Scientist: A threonine near the C-terminus of a bacterial acyl-CoA thioesterase sits amid a cluster of nanobody side chains.

The target is: MAGSVETYRGVAYPWLCDSMGHMNTQFYAMLFDGAGFHFLAMIAPYSELAPRRLGWADVRQTTEYKHEVRGGSLLVITTRLLKVGTSSVTYLHEMRNAESGVLHSTSELVTVLFDLDARKAAPLDAAARARASTLLA

The starting nanobody, numbered sequentially rather than by an antibody scheme, is: QVQLQESGGGLVQAGGSLRLSCAASGYRVDTYTNGWYRQAPGKEREFVAAIRTSGATNYADSVKGRFTISRDNAKNTVYLQMNSLKPEDTAVYYCAAIDYRSGGKLYWGQGTQVTVSS

Backbone model:
Amino acid sequence: MAGSVETYRGVAYPWLCDSMGHMNTQFYAMLFDGAGFHFLAMIAPYSELAPRRLGWADVRQTTEYKHEVRGGSLLVITTRLLKVGTSSVTYLHEMRNAESGVLHSTSELVTVLFDLDARKAAPLDAAARARASTLLA
Amino acid sequence: QVQLQESGGGLVQAGGSLRLSCAASGYRVDTYTNGWYRQAPGKEREFVAAIRTSGATNYADSVKGRFTISRDNAKNTVYLQMNSLKPEDTAVYYCAAIDYRSGGKLYWGQGTQVTVSS
């Protein structure tokens, strides 16, 4: 899909699955979290944020489960930027079976850039806004 | 070292067309995200168009349908074809490159002036 980038590729290993051979919902959350780390770094790299005492903080997440993931499935997550605010970004993850294309789950997040010392939201700088612009759908 | 050199700017009448070029060195244009931005006097620099490593493109709403970003990997050059130009397209246009594999380093060209007369 135009505007989407790949943020995760992996396998639904047996230890992520329940006794019926289906991936547990807590591991969907784990994989989306990893995809989010990779995606947010594309907007503002952690190497640039850490010296400035800034970080990303999630404020809202909505997850939909559409089709069960069987153990052994090959998975891909793509991420699409939906909105850029003053201090926040809104983005959508889509988890698909890498072979069949079946959409297993979606997760939409709102995440803020956060000043760790002041303990409040911080505005995106010009570089972050420029990077985000190349990612908008 | 990454270097970006824009060319092709100039004066054009409203309704006309212009093609900007960005000659890249120090990297291959299909390995970075490449984009065009513009800045009018007294305004903030704004996004125009981007082409990602996959070849996927995206555009600012104000230029959709009129501008086309493309690249020529053999010439290591990125283009912006601007059609149906309007006076509000008048700005300095900057080429940019973003290396997402090396922490999102952002590189800029020197800019080229585009002036659209009514």

Colleague: That is target T134, on a helix running from A127 to L135, with M42 and the N-terminal loop nearby. Every structure and binding outcome here is computed; none is measured.

Scientist: Take the binder substitutions N58V/Y100F. In CDR2, N58 touches T134 and hydrogen-bonds to the S133 and L136 backbone. In CDR3, Y100 meets M42 and hydrogen-bonds to T134 and the R131 backbone. Is this mutant a poorer binder than the start?

Colleague: No, it is predicted to bind better, and both substitutions carry forward. V58 only grazes its neighbors, while F100 rests against M42, R131 and L135. That largely greasy patch may prefer a nonpolar ring, though either change could contribute.

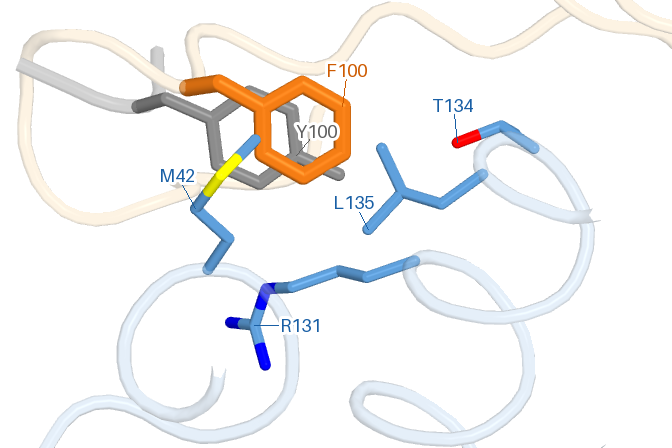
Y100F beside M42, R131, T134 and L135, with the old side chain gray, the new orange and target residues blue. Throughout, dashed lines are the polar contacts of just the one model drawn; the discussion ignores those that don't recur across predictions.

Scientist: I claim D30S, at a CDR1 position without steady target contact, beats the best design so far. Agree?

Colleague: I disagree; predicted binding is about equal. Serine makes no lasting contact either, so D30 stays.

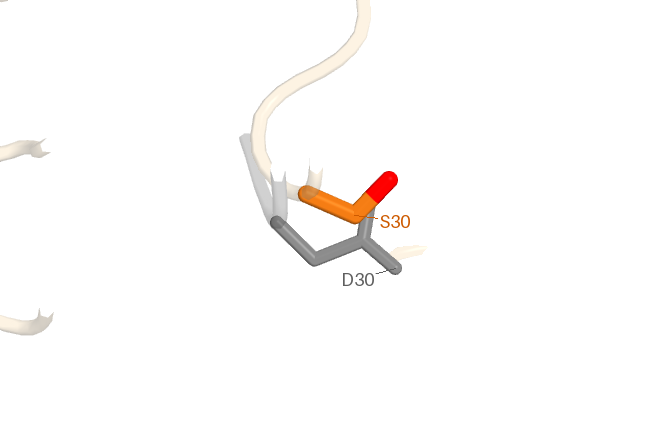
D30S, with no target residue close enough to draw.

Scientist: A56 in CDR2 touches target A2. Which binds more tightly, A56S or the best design so far?

Colleague: A56S, in the predictions, so it is kept. Serine just brushes G3, and binder V58 settles against T134. The loop may sit better, but the contacts don't settle why.

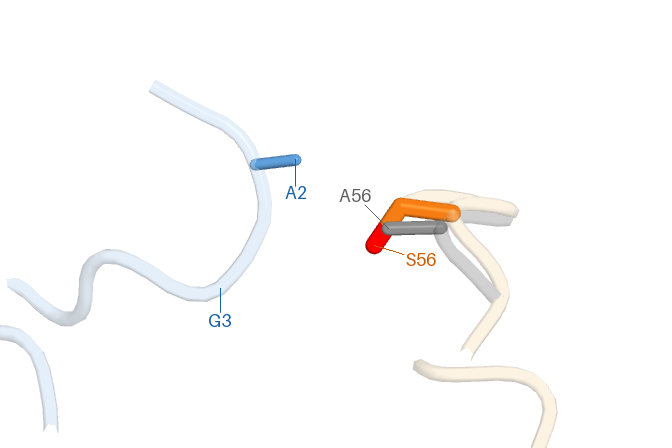
A56S near target A2 and G3.

Scientist: I98 in CDR3 leans on R131. Does binding rise after I98V?

Colleague: No, it is predicted to fall. Valine scarcely reaches R131 or T134, so isoleucine's extra carbon probably fills useful space.

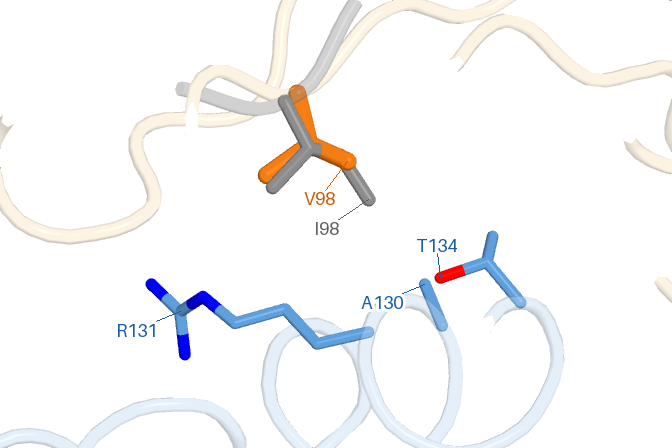
I98V beside target A130, R131 and T134.

Scientist: R28T/S54D changes CDR1 and CDR2 residues with no steady target contact. Does it bind more tightly?

Colleague: No, predicted binding is essentially unchanged. Neither replacement engages the target, and neither is kept.

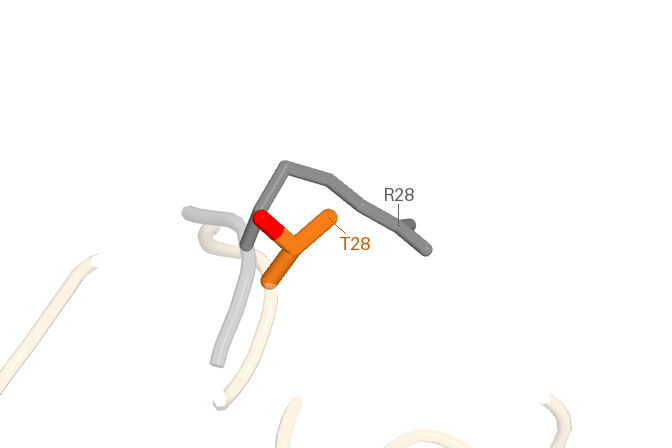
R28T, with no target residue within drawing range.

Scientist: R28T/F100Y pairs that noncontacting CDR1 position with the ring against M42, R131 and L135. Is it a poorer binder?

Colleague: Yes, far poorer in the predictions, although tyrosine regains its hydrogen bonds and binder W108 meets A130. R28T looked harmless earlier, so suspicion falls on the hydroxyl. Burying it may cost more than those bonds repay.

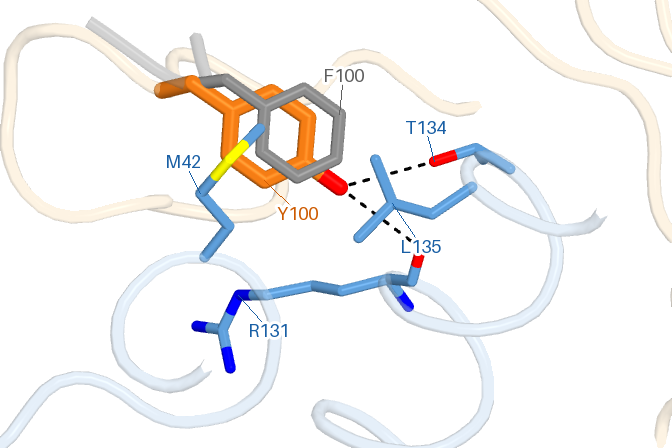
F100Y among target M42, R131, T134 and L135.

Scientist: R52 in CDR2 touches G3 and hydrogen-bonds to the T134 and L136 backbone, while F100 covers the M42 patch. I claim R52L/F100W binds better.

Colleague: I disagree; it is predicted to be far worse, with no reliable placement on the target. Leucine's side chain cannot hydrogen-bond, and tryptophan may be too bulky, but their effects can't be separated.

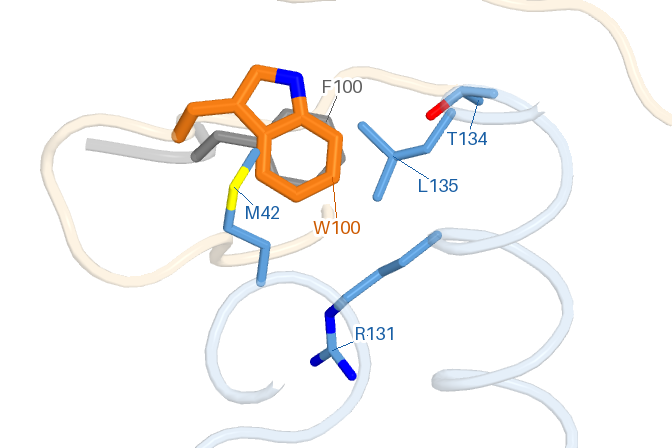
F100W laid onto the earlier design's pose, near target M42, R131, T134 and L135.

Scientist: G103 in CDR3 skims target P45. Which binds more tightly, G103D or the best design so far?

Colleague: Neither; the predictions look equivalent. Aspartate also just skims P45, and its charge probably stays in water. Glycine remains.

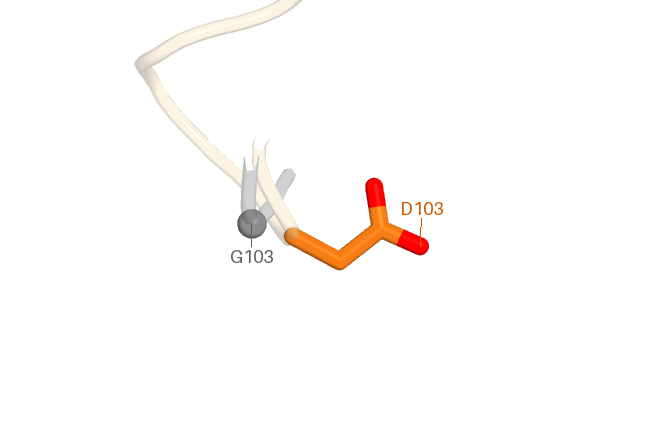
G103D, with no target residue near enough to show.

Scientist: R52E/V58S changes the arginine bonded to the target backbone and the valine against T134. Does binding rise?

Colleague: No, predicted binding falls steeply, and the arrangement becomes uncertain. Glutamate would suit backbone carbonyl oxygens poorly, and serine offers less nonpolar surface. Either could matter.

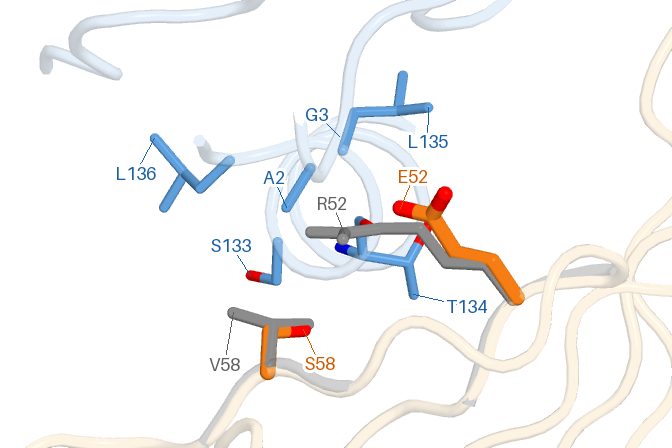
R52E/V58S laid onto the earlier pose, near target A2, G3 and S133 through L136.

Scientist: R52K/S56G alters that arginine and the serine brushing G3. Does it bind more tightly?

Colleague: No, binding is expected to be weaker. Lysine only grazes A2, G3 and T134, G56 has no steady contact, and V58 loses its hold on T134. Positive charge alone apparently doesn't preserve the backbone bonds, though the glycine may share the blame.

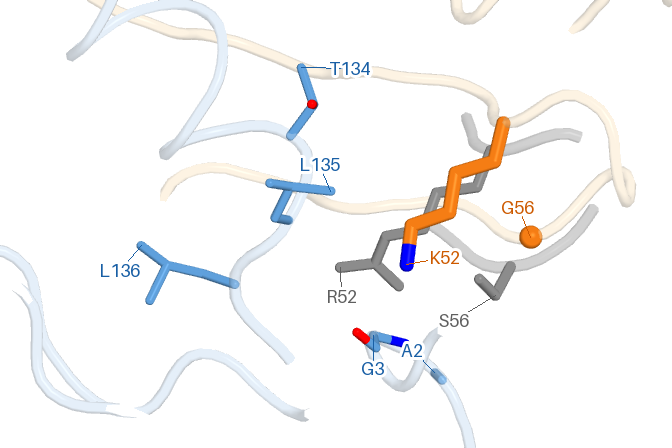
R52K/S56G near target A2, G3, T134, L135 and L136.

Scientist: T33 in CDR1 rests on T134, whose backbone R52 holds. Is T33S/R52I a poorer binder?

Colleague: Yes, far poorer by prediction, with no trustworthy complex. Losing both a methyl group and arginine's hydrogen-bond donors may undermine the grip around T134.

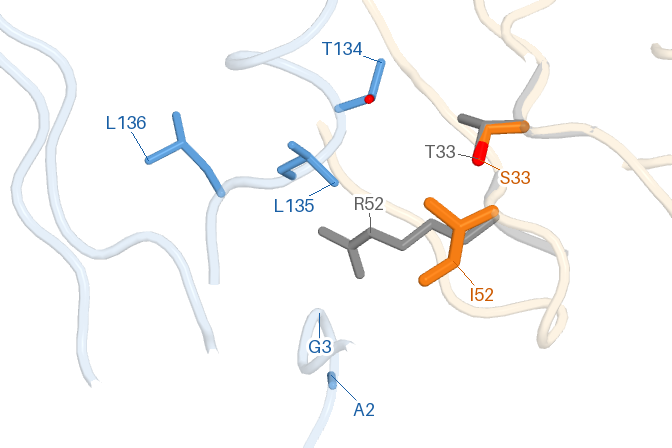
T33S/R52I laid onto the earlier pose, near target A2, G3, T134, L135 and L136.

Scientist: R52K/F100R changes the backbone-binding arginine and the ring against M42 and L135. I claim it binds better.

Colleague: I disagree; it is predicted to bind far worse, without a dependable orientation. Lysine appeared earlier in a milder loss, so a charge on the greasy patch beside target R131 plausibly adds harm.

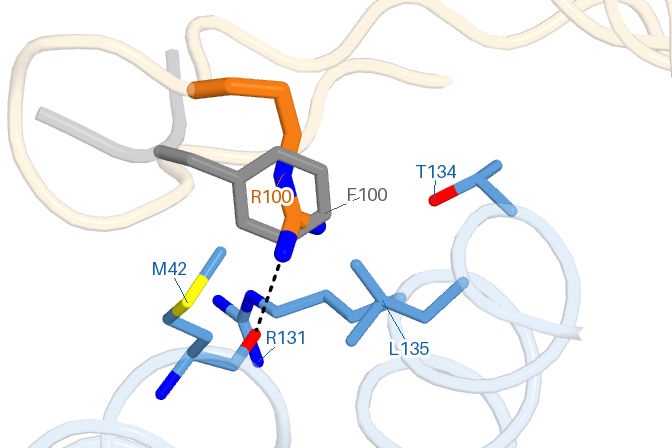
F100R near target M42, R131, T134 and L135.

Scientist: In CDR3, G103 skims P45 and G104's backbone hydrogen-bonds to R131. Which binds more tightly, G103N/G104D or the best design so far?

Colleague: The best design so far, by a wide predicted margin. N103 loses touch with P45, while D104 keeps the backbone bond and W108 meets A130. The contacts explain little, but a carboxylate near M42 may be costly.

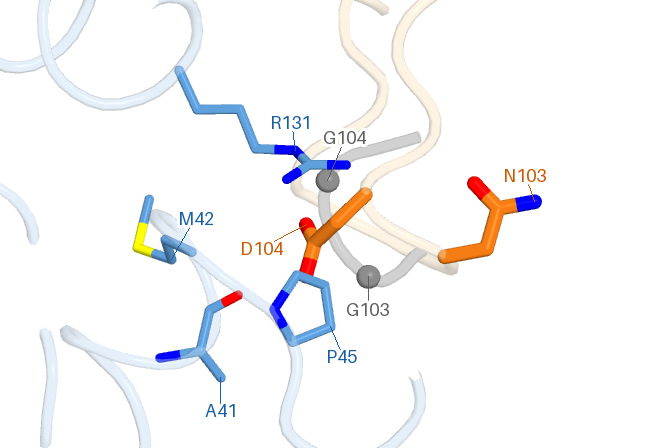
G103N/G104D near target A41, M42, P45 and R131.

Scientist: R52Q changes only the residue touching G3 and bonding to T134 and L136. Does binding rise?

Colleague: No, it falls in the predictions. Glutamine keeps the T134 bond but loses L136 and G3, and V58's contact with T134 fades. Arginine's long, forked side chain seems better able to bridge the site.

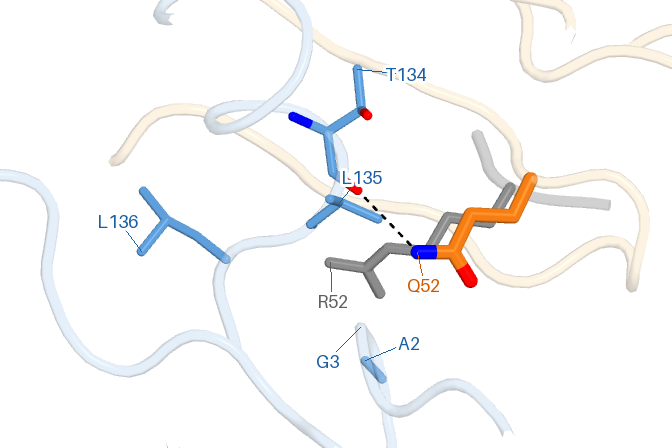
R52Q near target A2, G3, T134, L135 and L136.

Scientist: R101 in CDR3 has no steady target contact, and G104 bonds to R131 through its backbone. Does R101L/G104A bind more tightly?

Colleague: Yes, it is predicted to, and both carry forward. A104 keeps that bond and nestles against M42 and R131, W108 meets A130, and L101 makes no lasting contact. The new methyl probably fills a small gap, although an indirect effect of leucine remains possible.

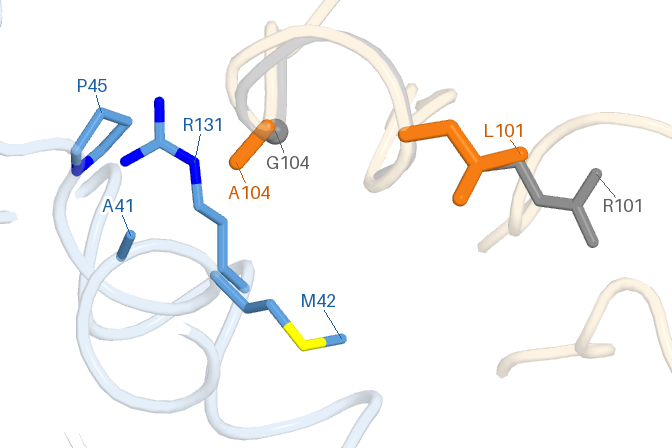
R101L/G104A near target A41, M42, P45 and R131.

Scientist: R52F/I98D replaces the backbone-binding arginine and the isoleucine against R131. Is it a poorer binder?

Colleague: Yes, far poorer by prediction, with no convincing docked position. Phenylalanine lacks arginine's donors, and any attraction of aspartate to R131 may not replace nonpolar contact.

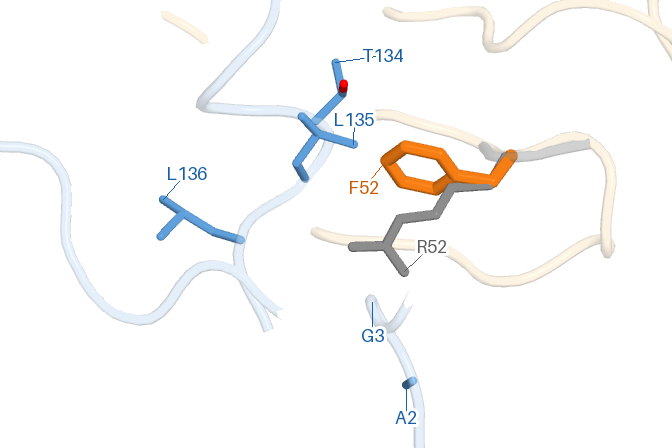
R52F laid onto the earlier pose, near target A2, G3, T134, L135 and L136.

Scientist: I claim G103I, at the glycine skimming P45, binds better. Agree?

Colleague: I disagree; it is predicted to bind worse. Isoleucine still only brushes P45, and A104 no longer nestles against R131. A side chain branched so near the backbone may distort the loop, where aspartate was tolerated earlier.

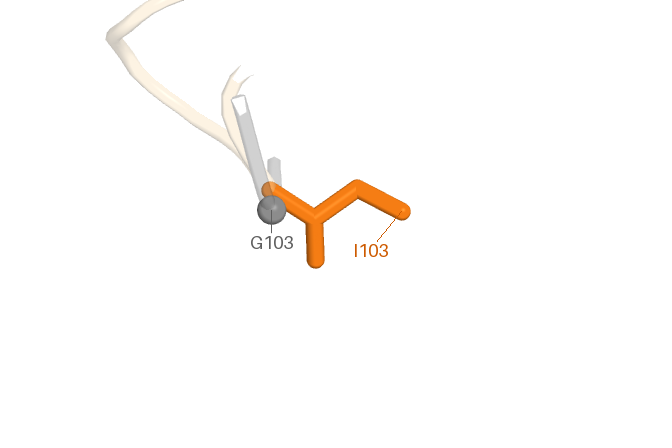
G103I, with no target residue close enough to draw.

Scientist: Which design is best overall?

Colleague: The one carrying A56S/N58V/Y100F/R101L/G104A. It is predicted to bind far better than the start, with a confidently modelled interface.

Its sequence is: QVQLQESGGGLVQAGGSLRLSCAASGYRVDTYTNGWYRQAPGKEREFVAAIRTSGSTVYADSVKGRFTISRDNAKNTVYLQMNSLKPEDTAVYYCAAIDFLSGAKLYWGQGTQVTVSS

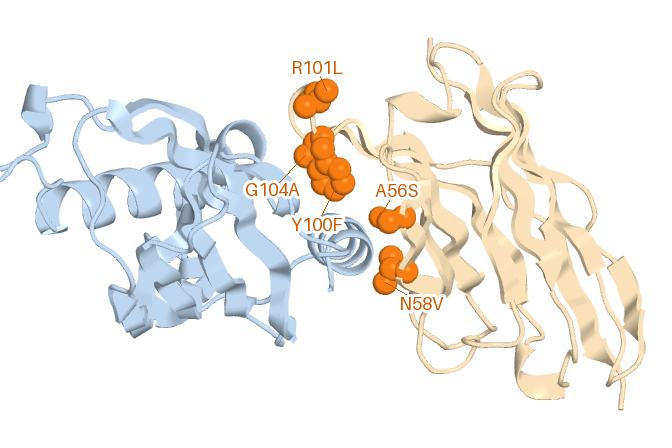
The final complex, with the target pale blue, the binder pale orange and side chains differing from the start as orange spheres.

Scientist: What does this target want from a binder?

Colleague: The predictions favor close, mostly nonpolar cover for its C-terminal helix. Binder T33, F47, A50 and V58 surround T134, while Y37, L106 and W108 cover A130 and A127, though most of these are never varied. They favor arginine at binder position 52 to hold the T134 and L136 backbone, and serine at 56. Around target M42 and R131, they favor isoleucine at 98, phenylalanine at 100 and, probably, alanine at 104.

They argue against replacing R52, shortening I98 or putting isoleucine at 103. Less certainly, since these come in pairs, they disfavor a hydroxyl, charge or larger ring at 100 and aspartate at 104. Extra hydrogen bonds alone don't ensure better predicted binding.